# Reading an antibody interface with a DUF1840 protein

The target was a DUF1840 domain-containing protein from Alcaligenaceae, and the binder was an antibody Fv.

Target sequence: MLVVFHSKAAAEVLMFKEHALPILKAAGKPYTDSMPDRGVITRDQLAQAIAGIENAISANPDSAIPFDNDQNDSKEHPVSQAVSFRRRAWPLLAMLKLSRDEDADVLWEPAPTTW

Starting design: VH: EVQLVQSGAEVKKPGASVKVSCKASGYTFAIYFMYWVRQAPGQGLEWIGEIFPYKDHTNFNEKFKSRATLTVDTSTSTAYLELSSLRSEDTAVYYCARLDYVSYWGQGTLVTVSS VL: DIQMTQSPSSLSASVGDRVTITCKASQNINKYLAWFQQKPGKAPKGLIYSASYLESGVPSRFSGSGSGTDFTLTISSLQPEDFATYYCQQDYGISITFGQGTKVEIK

Predicted starting complex, target first:
Amino acid sequence: MLVVFHSKAAAEVLMFKEHALPILKAAGKPYTDSMPDRGVITRDQLAQAIAGIENAISANPDSAIPFDNDQNDSKEHPVSQAVSFRRRAWPLLAMLKLSRDEDADVLWEPAPTTW
Amino acid sequence: EVQLVQSGAEVKKPGASVKVSCKASGYTFAIYFMYWVRQAPGQGLEWIGEIFPYKDHTNFNEKFKSRATLTVDTSTSTAYLELSSLRSEDTAVYYCARLDYVSYWGQGTLVTVSS
Amino acid sequence: DIQMTQSPSSLSASVGDRVTITCKASQNINKYLAWFQQKPGKAPKGLIYSASYLESGVPSRFSGSGSGTDFTLTISSLQPEDFATYYCQQDYGISITFGQGTKVEIK
């Protein structure tokens, strides 16, 4: 399922829930195996969320997403997992930083089934 | 609408350098990866590298790492590829692209390297 | 690097045919696979993201499937405008790599 992140400080960021979940966990959300279809990172939570995501990246600069990932029954290369996480995390992290600078909330919801 | 508009065709001699520009519009330039891909005549697609404008972070195909430079100017929403020490086998169409849940490609820039 | 191998290298088909193109990764890439269409003299156009997500504006006759190492692009009813070369691409690894391409010719 594809979700869209909104902020008045930046254009939309779209992401599959399975990619967003580990990022939101690093941001301090209490999620385990799933995340809600809708949610918010309030302006008061942005500093903690940013620090959490940055800590996850810097603690293991080339490491895989922390998991027991139930969609991955094979041995994936740890460096490849870290790169794939970073490619998804950085757009959202940048949105959070721009939102902090503008004192704005970040919200997410199901992406439109459009085109 | 999202658009990527590249600079015009170039003719270069072996040993020279080329700098291709890619001007982005219709989205928040800083928070999306920009990818550079080339295609030699009659050949497939070859990834050169990627840049994340907000952090000025780059990652390169090892083949190009010593000769390629990726830069951005966020004030003009423009990405640049510079390729040095040109050889005849560098003759190709060079593309910028934003590759995500929806992909956008520049129109391509033909670089011809001949003596 | 992760090698991407497409099959077939080329095919000929008639309007209305069901066309299947396969892409094989040299290692597990989960679902980090995209499909692109390219017509002669044009930039590539995205079709499928994350193995099976149809990009906005892409006709519903296109579909993608697979996970791990084996992936498939299907065109359920080939149209005249589908004459093109199709590429798979992975972004799982440190280096992004493309398949060699599959040329689809319409009789």

Residues are numbered sequentially along each chain, not by an antibody convention. All structures and binding changes here were computed, from a model's assessment of each interface, and none was measured.

The starting design straddled a helical face of the target and a neighbouring strand. Heavy-chain Phe33, Phe52, Tyr54 and His57 together covered target Trp90, Pro91, Ala94 and Leu98. Target Arg87 lay between the antibody's chains, forming a salt bridge with heavy-chain Glu50 and hydrogen bonds with the CDR-L3 backbone. Light-chain Asp91 paired with target Arg88, while heavy-chain Tyr101 and light-chain Tyr49 and Tyr53 lay over the region around target Leu14 and Phe16.

## 1. Light-chain Tyr92Asp and Ile94Val

This variant was expected to be a weaker binder than the starting design. Tyr92 had hydrogen-bonded to target Glu76 and rested against Ser80, while Ile94 had touched target Val79 and bonded to Arg87 through its backbone. Neither replacement held a steady contact. The pose shifted, and light-chain Asp91 switched its salt bridge from target Arg88 to Arg87. Repulsion between the new aspartate and Glu76 may have contributed.

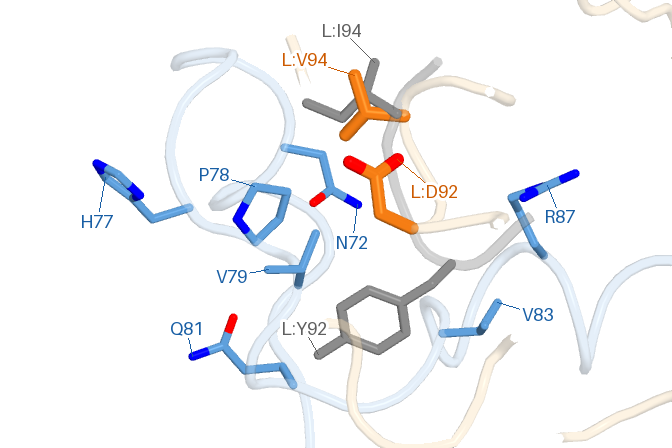
Light-chain Tyr92Asp and Ile94Val near target Val79, Val83 and Arg87, with old side chains gray, new ones orange and target residues blue. Throughout, dashed lines are the polar contacts of just the one model drawn; the text counts only contacts that most of the models share.

## 2. Heavy-chain Phe33Tyr and light-chain Tyr92Phe

A weaker binder was predicted for this pair. Phe33 had lain against target Arg87 and Trp90, where an added hydroxyl might be hard to accommodate. Phenylalanine at 92 lacked the hydroxyl that could bond to target Glu76. The model could not place the variant reliably, so both explanations remained conjecture.

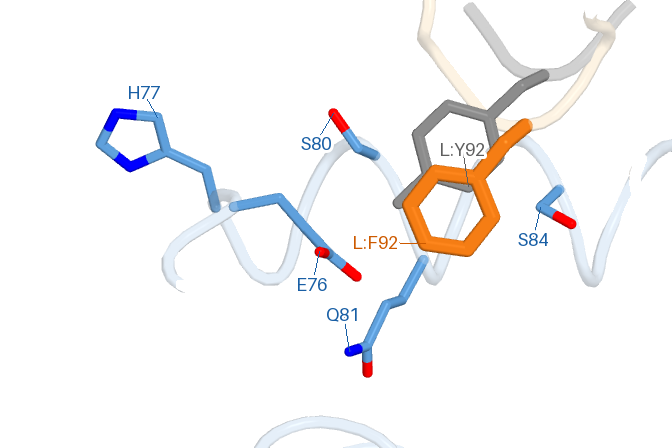
Light-chain Tyr92Phe beside target Glu76, Ser80 and Gln81.

## 3. Light-chain Tyr53Leu and Tyr92Asn

These replacements were expected to weaken binding. Tyr53 had covered target Leu2 and Phe16, and Tyr92 had reached target Glu76 and Ser80. Losing both broad rings plausibly reduced the packing surface, but no dependable arrangement emerged to show it.

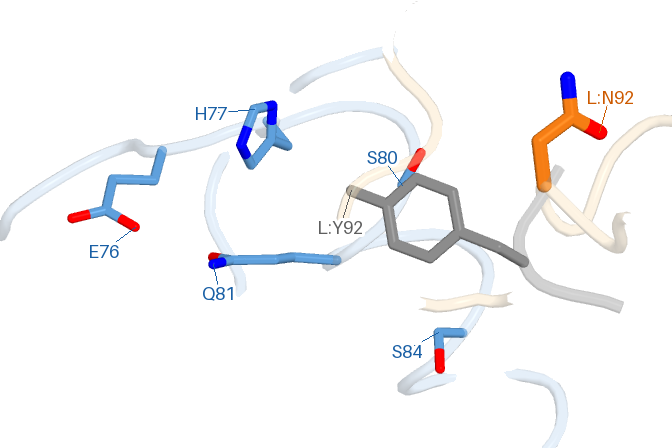
Light-chain Tyr92Asn with target Glu76, Ser80 and Ser84.

## 4. Light-chain Gln27Arg and Glu55Tyr

The prediction was for a weaker binder. Gln27 had only grazed target His77 and Ser80, and Glu55 had brushed target Trp115. Arg27 still grazed Ser80, Tyr55 found no stable partner, and light-chain Tyr92 moved from target Glu76 to Gln81. These peripheral changes did not clearly explain the loss.

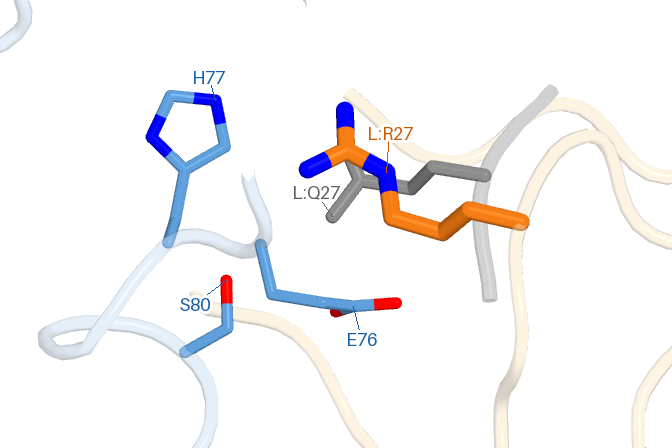
Light-chain Gln27Arg near target Glu76, His77 and Ser80.

## 5. Heavy-chain Phe52Ile and light-chain Asp91Gly

This variant was expected to be a much weaker binder, and its position on the target was uncertain. Phe52 had spanned target Trp90, Pro91 and Ala94, a surface that branched isoleucine might cover less well than a flat ring. Glycine also removed the charge with which Asp91 had paired with target Arg88.

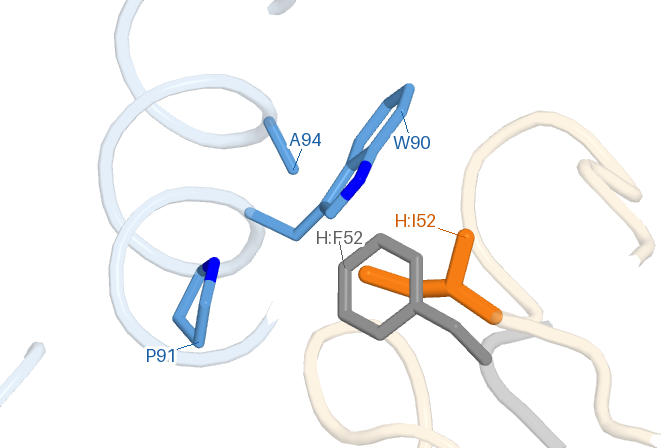
Heavy-chain Phe52Ile against target Trp90, Pro91 and Ala94.

## 6. Heavy-chain Tyr54Leu and Tyr101Asp

Predicted binding fell sharply. Tyr54 had rested on target Ala94, Lys97 and Leu98, and Tyr101 on target Leu14. Leucine kept some nonpolar bulk, whereas aspartate would put a charge beside a hydrophobic side chain, which is usually costly. Without a trustworthy model of the complex, neither could be singled out.

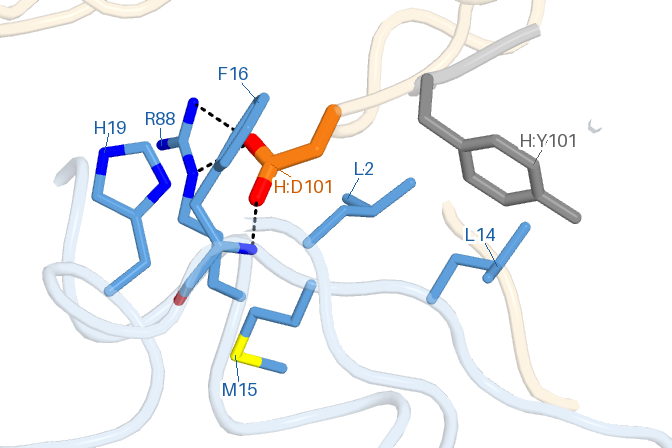
Heavy-chain Tyr101Asp near target Leu14, Phe16 and His19.

## 7. Light-chain Ser56Leu and Tyr92Gln

This variant was expected to bind about as well as the starting design, which remained the best design so far. Leu56 reached target Trp115, where serine had made no lasting contact. Gln92 preserved tyrosine's hydrogen bond to target Glu76 and its packing on Ser80. A ring at 92 thus seemed dispensable, although the leucine could have masked a loss.

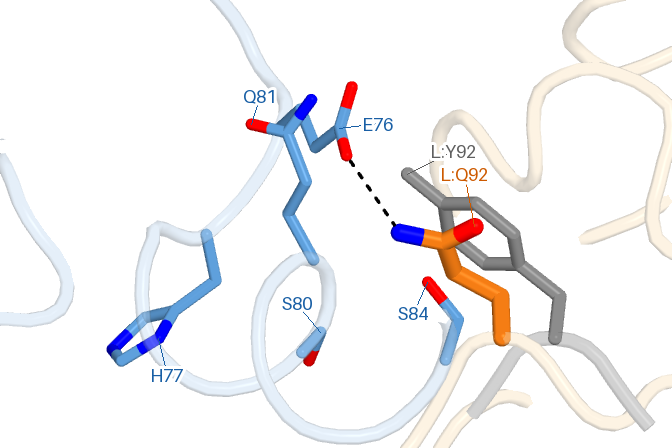
Light-chain Tyr92Gln beside target Glu76 and Ser80.

## 8. Light-chain Tyr32Phe and Tyr92Gly

The model pointed to a weaker binder. Phe32 stayed against target Ser84 and Arg88 but lost tyrosine's contact with His19. Gly92 gave up target Glu76 and instead made a backbone hydrogen bond to Ser80. Both positions lost polar side-chain groups, and their effects could not be separated.

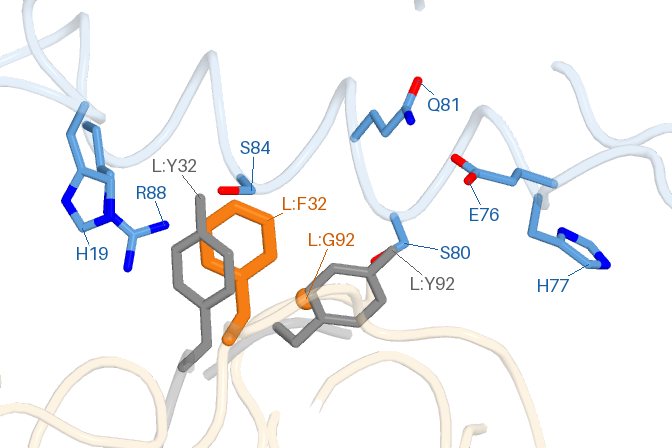
Light-chain Tyr32Phe and Tyr92Gly with target His19, Ser80, Ser84 and Arg88.

## 9. Light-chain Ser50Thr and Tyr53Asp

Weaker binding was expected from this combination. Both original residues had touched target Phe16, and Tyr53 had also covered Leu2. No convincing docking arrangement was found, but a short, charged aspartate would be a poor chemical match for that nonpolar patch.

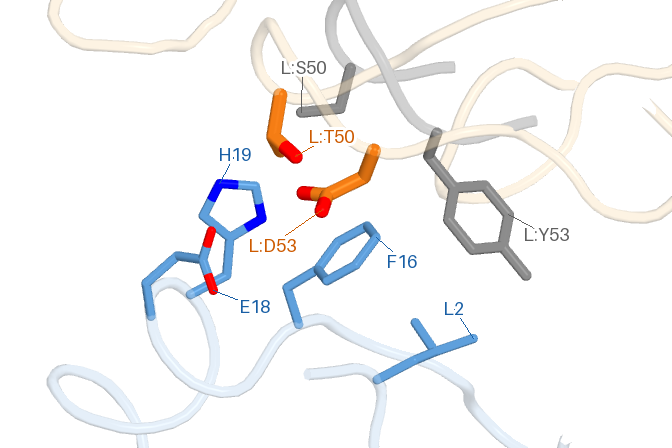
Light-chain Ser50Thr and Tyr53Asp near target Leu2 and Phe16.

## 10. Heavy-chain Ile31Leu and Phe33Arg

The result was expected to be a far weaker binder. Ile31 had touched target Ala94, and leucine changed its shape while keeping its character. Arginine, however, would bring a positive charge to where Phe33 had met target Arg87 and Trp90. Repulsion was plausible, though the variant's placement was unresolved.

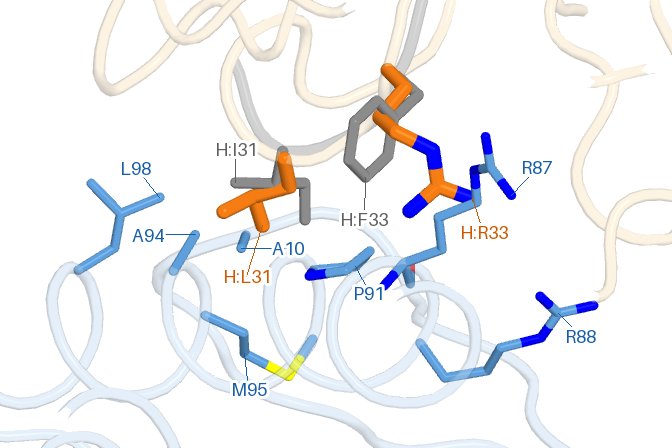
Heavy-chain Ile31Leu and Phe33Arg, laid onto the earlier design's pose, near target Arg87, Pro91 and Ala94.

## 11. Heavy-chain His57Gly and light-chain Gly93Asp

This pair was predicted to make a weaker binder, with no reliable pose. Glycine removed the ring that His57 had set against target Trp90. Aspartate added bulk and charge where the backbone of Gly93 had bonded to target Arg87. Either could have disturbed the fit.

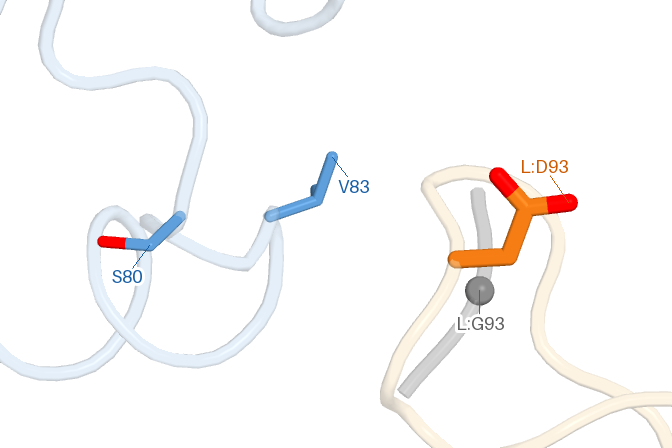
Light-chain Gly93Asp near target Ser80 and Val83.

## 12. Heavy-chain His57Lys and light-chain Asp91Gly

A much weaker binder was expected. Flexible lysine replaced the ring beside target Trp90, and glycine could not keep Asp91's salt bridge to target Arg88. The model did not settle on a complex. Asp91Gly had now accompanied both this large predicted loss and that of variant 5, suggesting that it was harmful without isolating it.

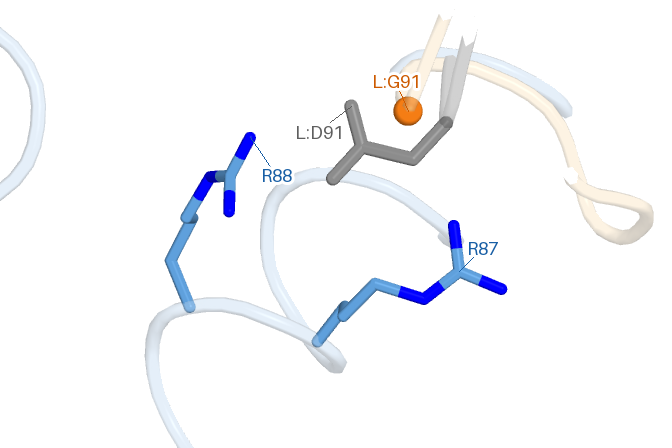
Light-chain Asp91Gly beside target Arg87 and Arg88.

## 13. Heavy-chain Phe52Ile and light-chain Tyr49Asp

Binding was predicted to be far weaker. Phe52Ile again removed the ring over target Trp90, Pro91 and Ala94. Tyr49, a framework residue, had packed against target Phe16 and hydrogen-bonded to Arg88. Aspartate might attract that arginine but could hardly replace the packing. The new contacts could not be established.

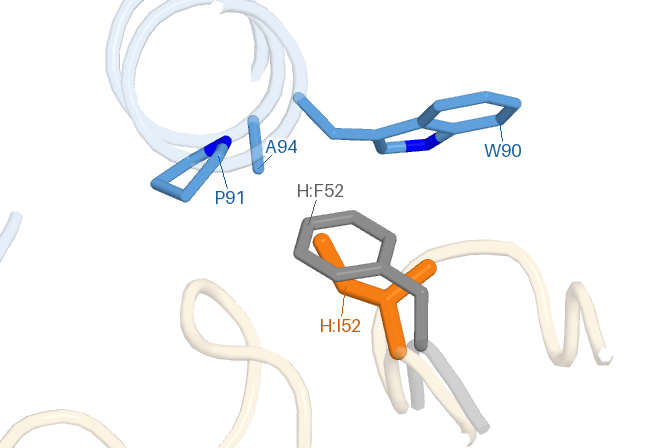
Heavy-chain Phe52Ile with target Trp90, Pro91 and Ala94.

## 14. Heavy-chain Tyr101Phe and light-chain Gly93Ala

This variant was expected to be a much weaker binder. Phenylalanine retained the ring that had met target Leu14, and alanine retained the backbone groups available to target Arg87. The earlier contacts did not explain so large a drop, and the new pose was too uncertain to interpret.

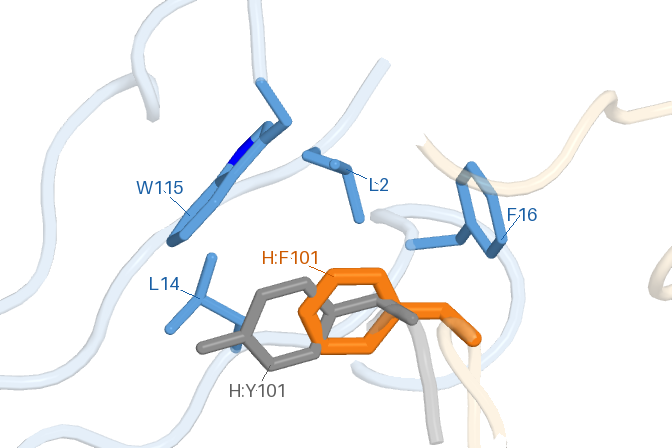
Heavy-chain Tyr101Phe near target Leu2, Leu14 and Phe16.

## 15. Heavy-chain His57Tyr and light-chain Tyr92Gly

This variant was expected to be a much stronger binder, and it became the best design so far. Tyr57 packed against target Trp90 as histidine had, perhaps more effectively with its larger ring. Gly92 lost the bond to target Glu76 and only skimmed Ser80, Ser84 and Arg87. Tyr92Gly had also appeared in variant 8, a predicted loss, which hinted that Tyr57 helped, though neither replacement was tested alone.

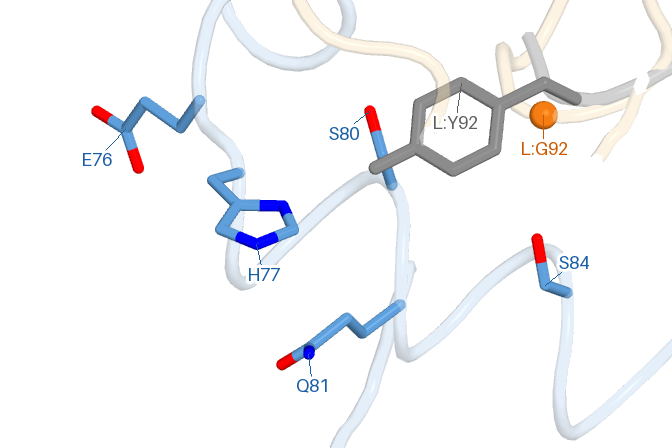
Light-chain Tyr92Gly near target Glu76, Ser80 and Ser84.

## 16. Heavy-chain Tyr54Phe and light-chain Tyr32Glu

Added to variant 15, these replacements were expected to give a stronger binder, and both were kept. Phe54 maintained the contacts with target Ala94, Lys97 and Leu98, so the hydroxyl seemed unnecessary. Where Tyr32 had simply packed against target Ser84 and Arg88, Glu32 hydrogen-bonded to the serine and formed a salt bridge with the arginine. Meanwhile, light-chain Asp91 lost its bridge to Arg88, and light-chain Ser50 left target Phe16. Glutamate may have been the better-placed partner for Arg88.

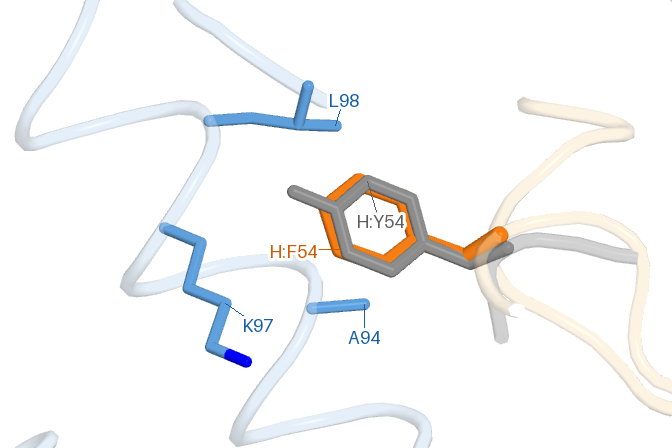
Heavy-chain Tyr54Phe against target Ala94, Lys97 and Leu98.

## 17. Heavy-chain Tyr32His and light-chain Gly93Ser

A stronger binder than variant 16 was predicted, and both replacements were retained. His32 kept tyrosine's hydrogen bond to the backbone of target Glu12 and added packing on Val13, while neighbouring heavy-chain Ile31 gained contact with target Met95. Ser93 preserved the backbone bond to target Arg87, so glycine was not required there. A closer fit of CDR-H1 could account for the gain.

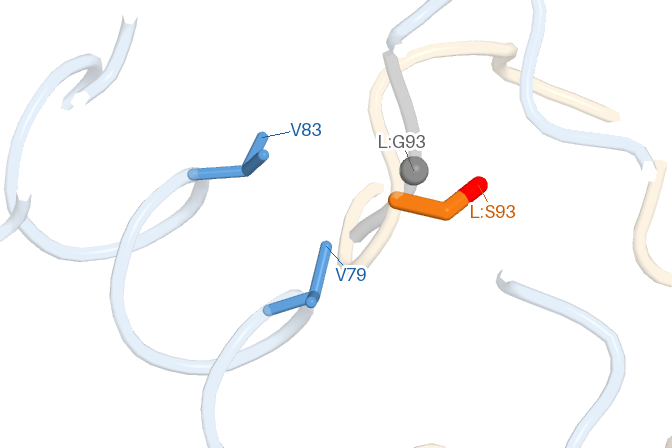
Light-chain Gly93Ser near target Val79 and Val83.

## The final design

Variant 17 was the best overall, with a confidently modelled interface and far stronger predicted binding than the start. It carried heavy-chain Tyr32His, Tyr54Phe and His57Tyr, and light-chain Tyr32Glu, Tyr92Gly and Gly93Ser.

Final sequence: VH: EVQLVQSGAEVKKPGASVKVSCKASGYTFAIHFMYWVRQAPGQGLEWIGEIFPFKDYTNFNEKFKSRATLTVDTSTSTAYLELSSLRSEDTAVYYCARLDYVSYWGQGTLVTVSS VL: DIQMTQSPSSLSASVGDRVTITCKASQNINKELAWFQQKPGKAPKGLIYSASYLESGVPSRFSGSGSGTDFTLTISSLQPEDFATYYCQQDGSISITFGQGTKVEIK

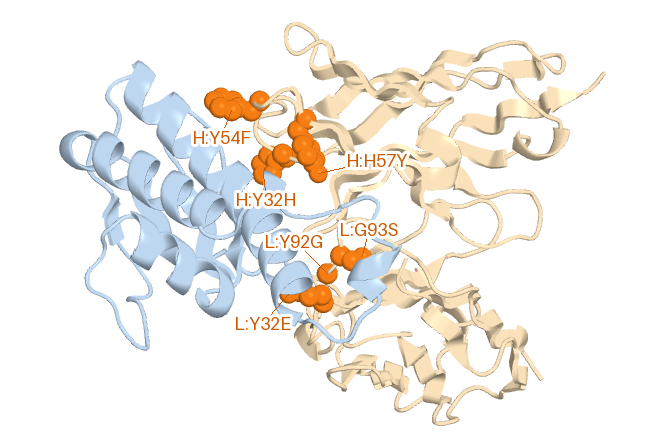
The final complex, with the target pale blue, the binder pale orange and side chains that differ from the start as orange spheres.

## What this target wants from a binder

Because replacements came in pairs, these preferences are inferences. The predictions favored aromatic rings at heavy-chain 33, 52, 54 and 57 over the target helix bearing Trp90, Pro91, Ala94 and Leu98. They also favored keeping heavy-chain Tyr101 and light-chain Tyr49 and Tyr53 over target Leu2, Leu14 and Phe16. In the final model, Tyr101 also hydrogen-bonded to target His19, and heavy-chain His32 supplied a compact hydrogen-bonding ring at target Glu12 and Val13.

The target's arginines were best served by acidic partners: heavy-chain Glu50 for Arg87 and light-chain Glu32 for Arg88. Arg87 also bonded to the backbone of light-chain Asp91, Ser93 and Ile94, while position 92 could do without a side chain.

The predictions argued against shrinking the rings over the helix, putting aspartate on the nonpolar patch around target Leu14 and Phe16, adding positive charge beside target Arg87, or reducing light-chain Asp91 to glycine.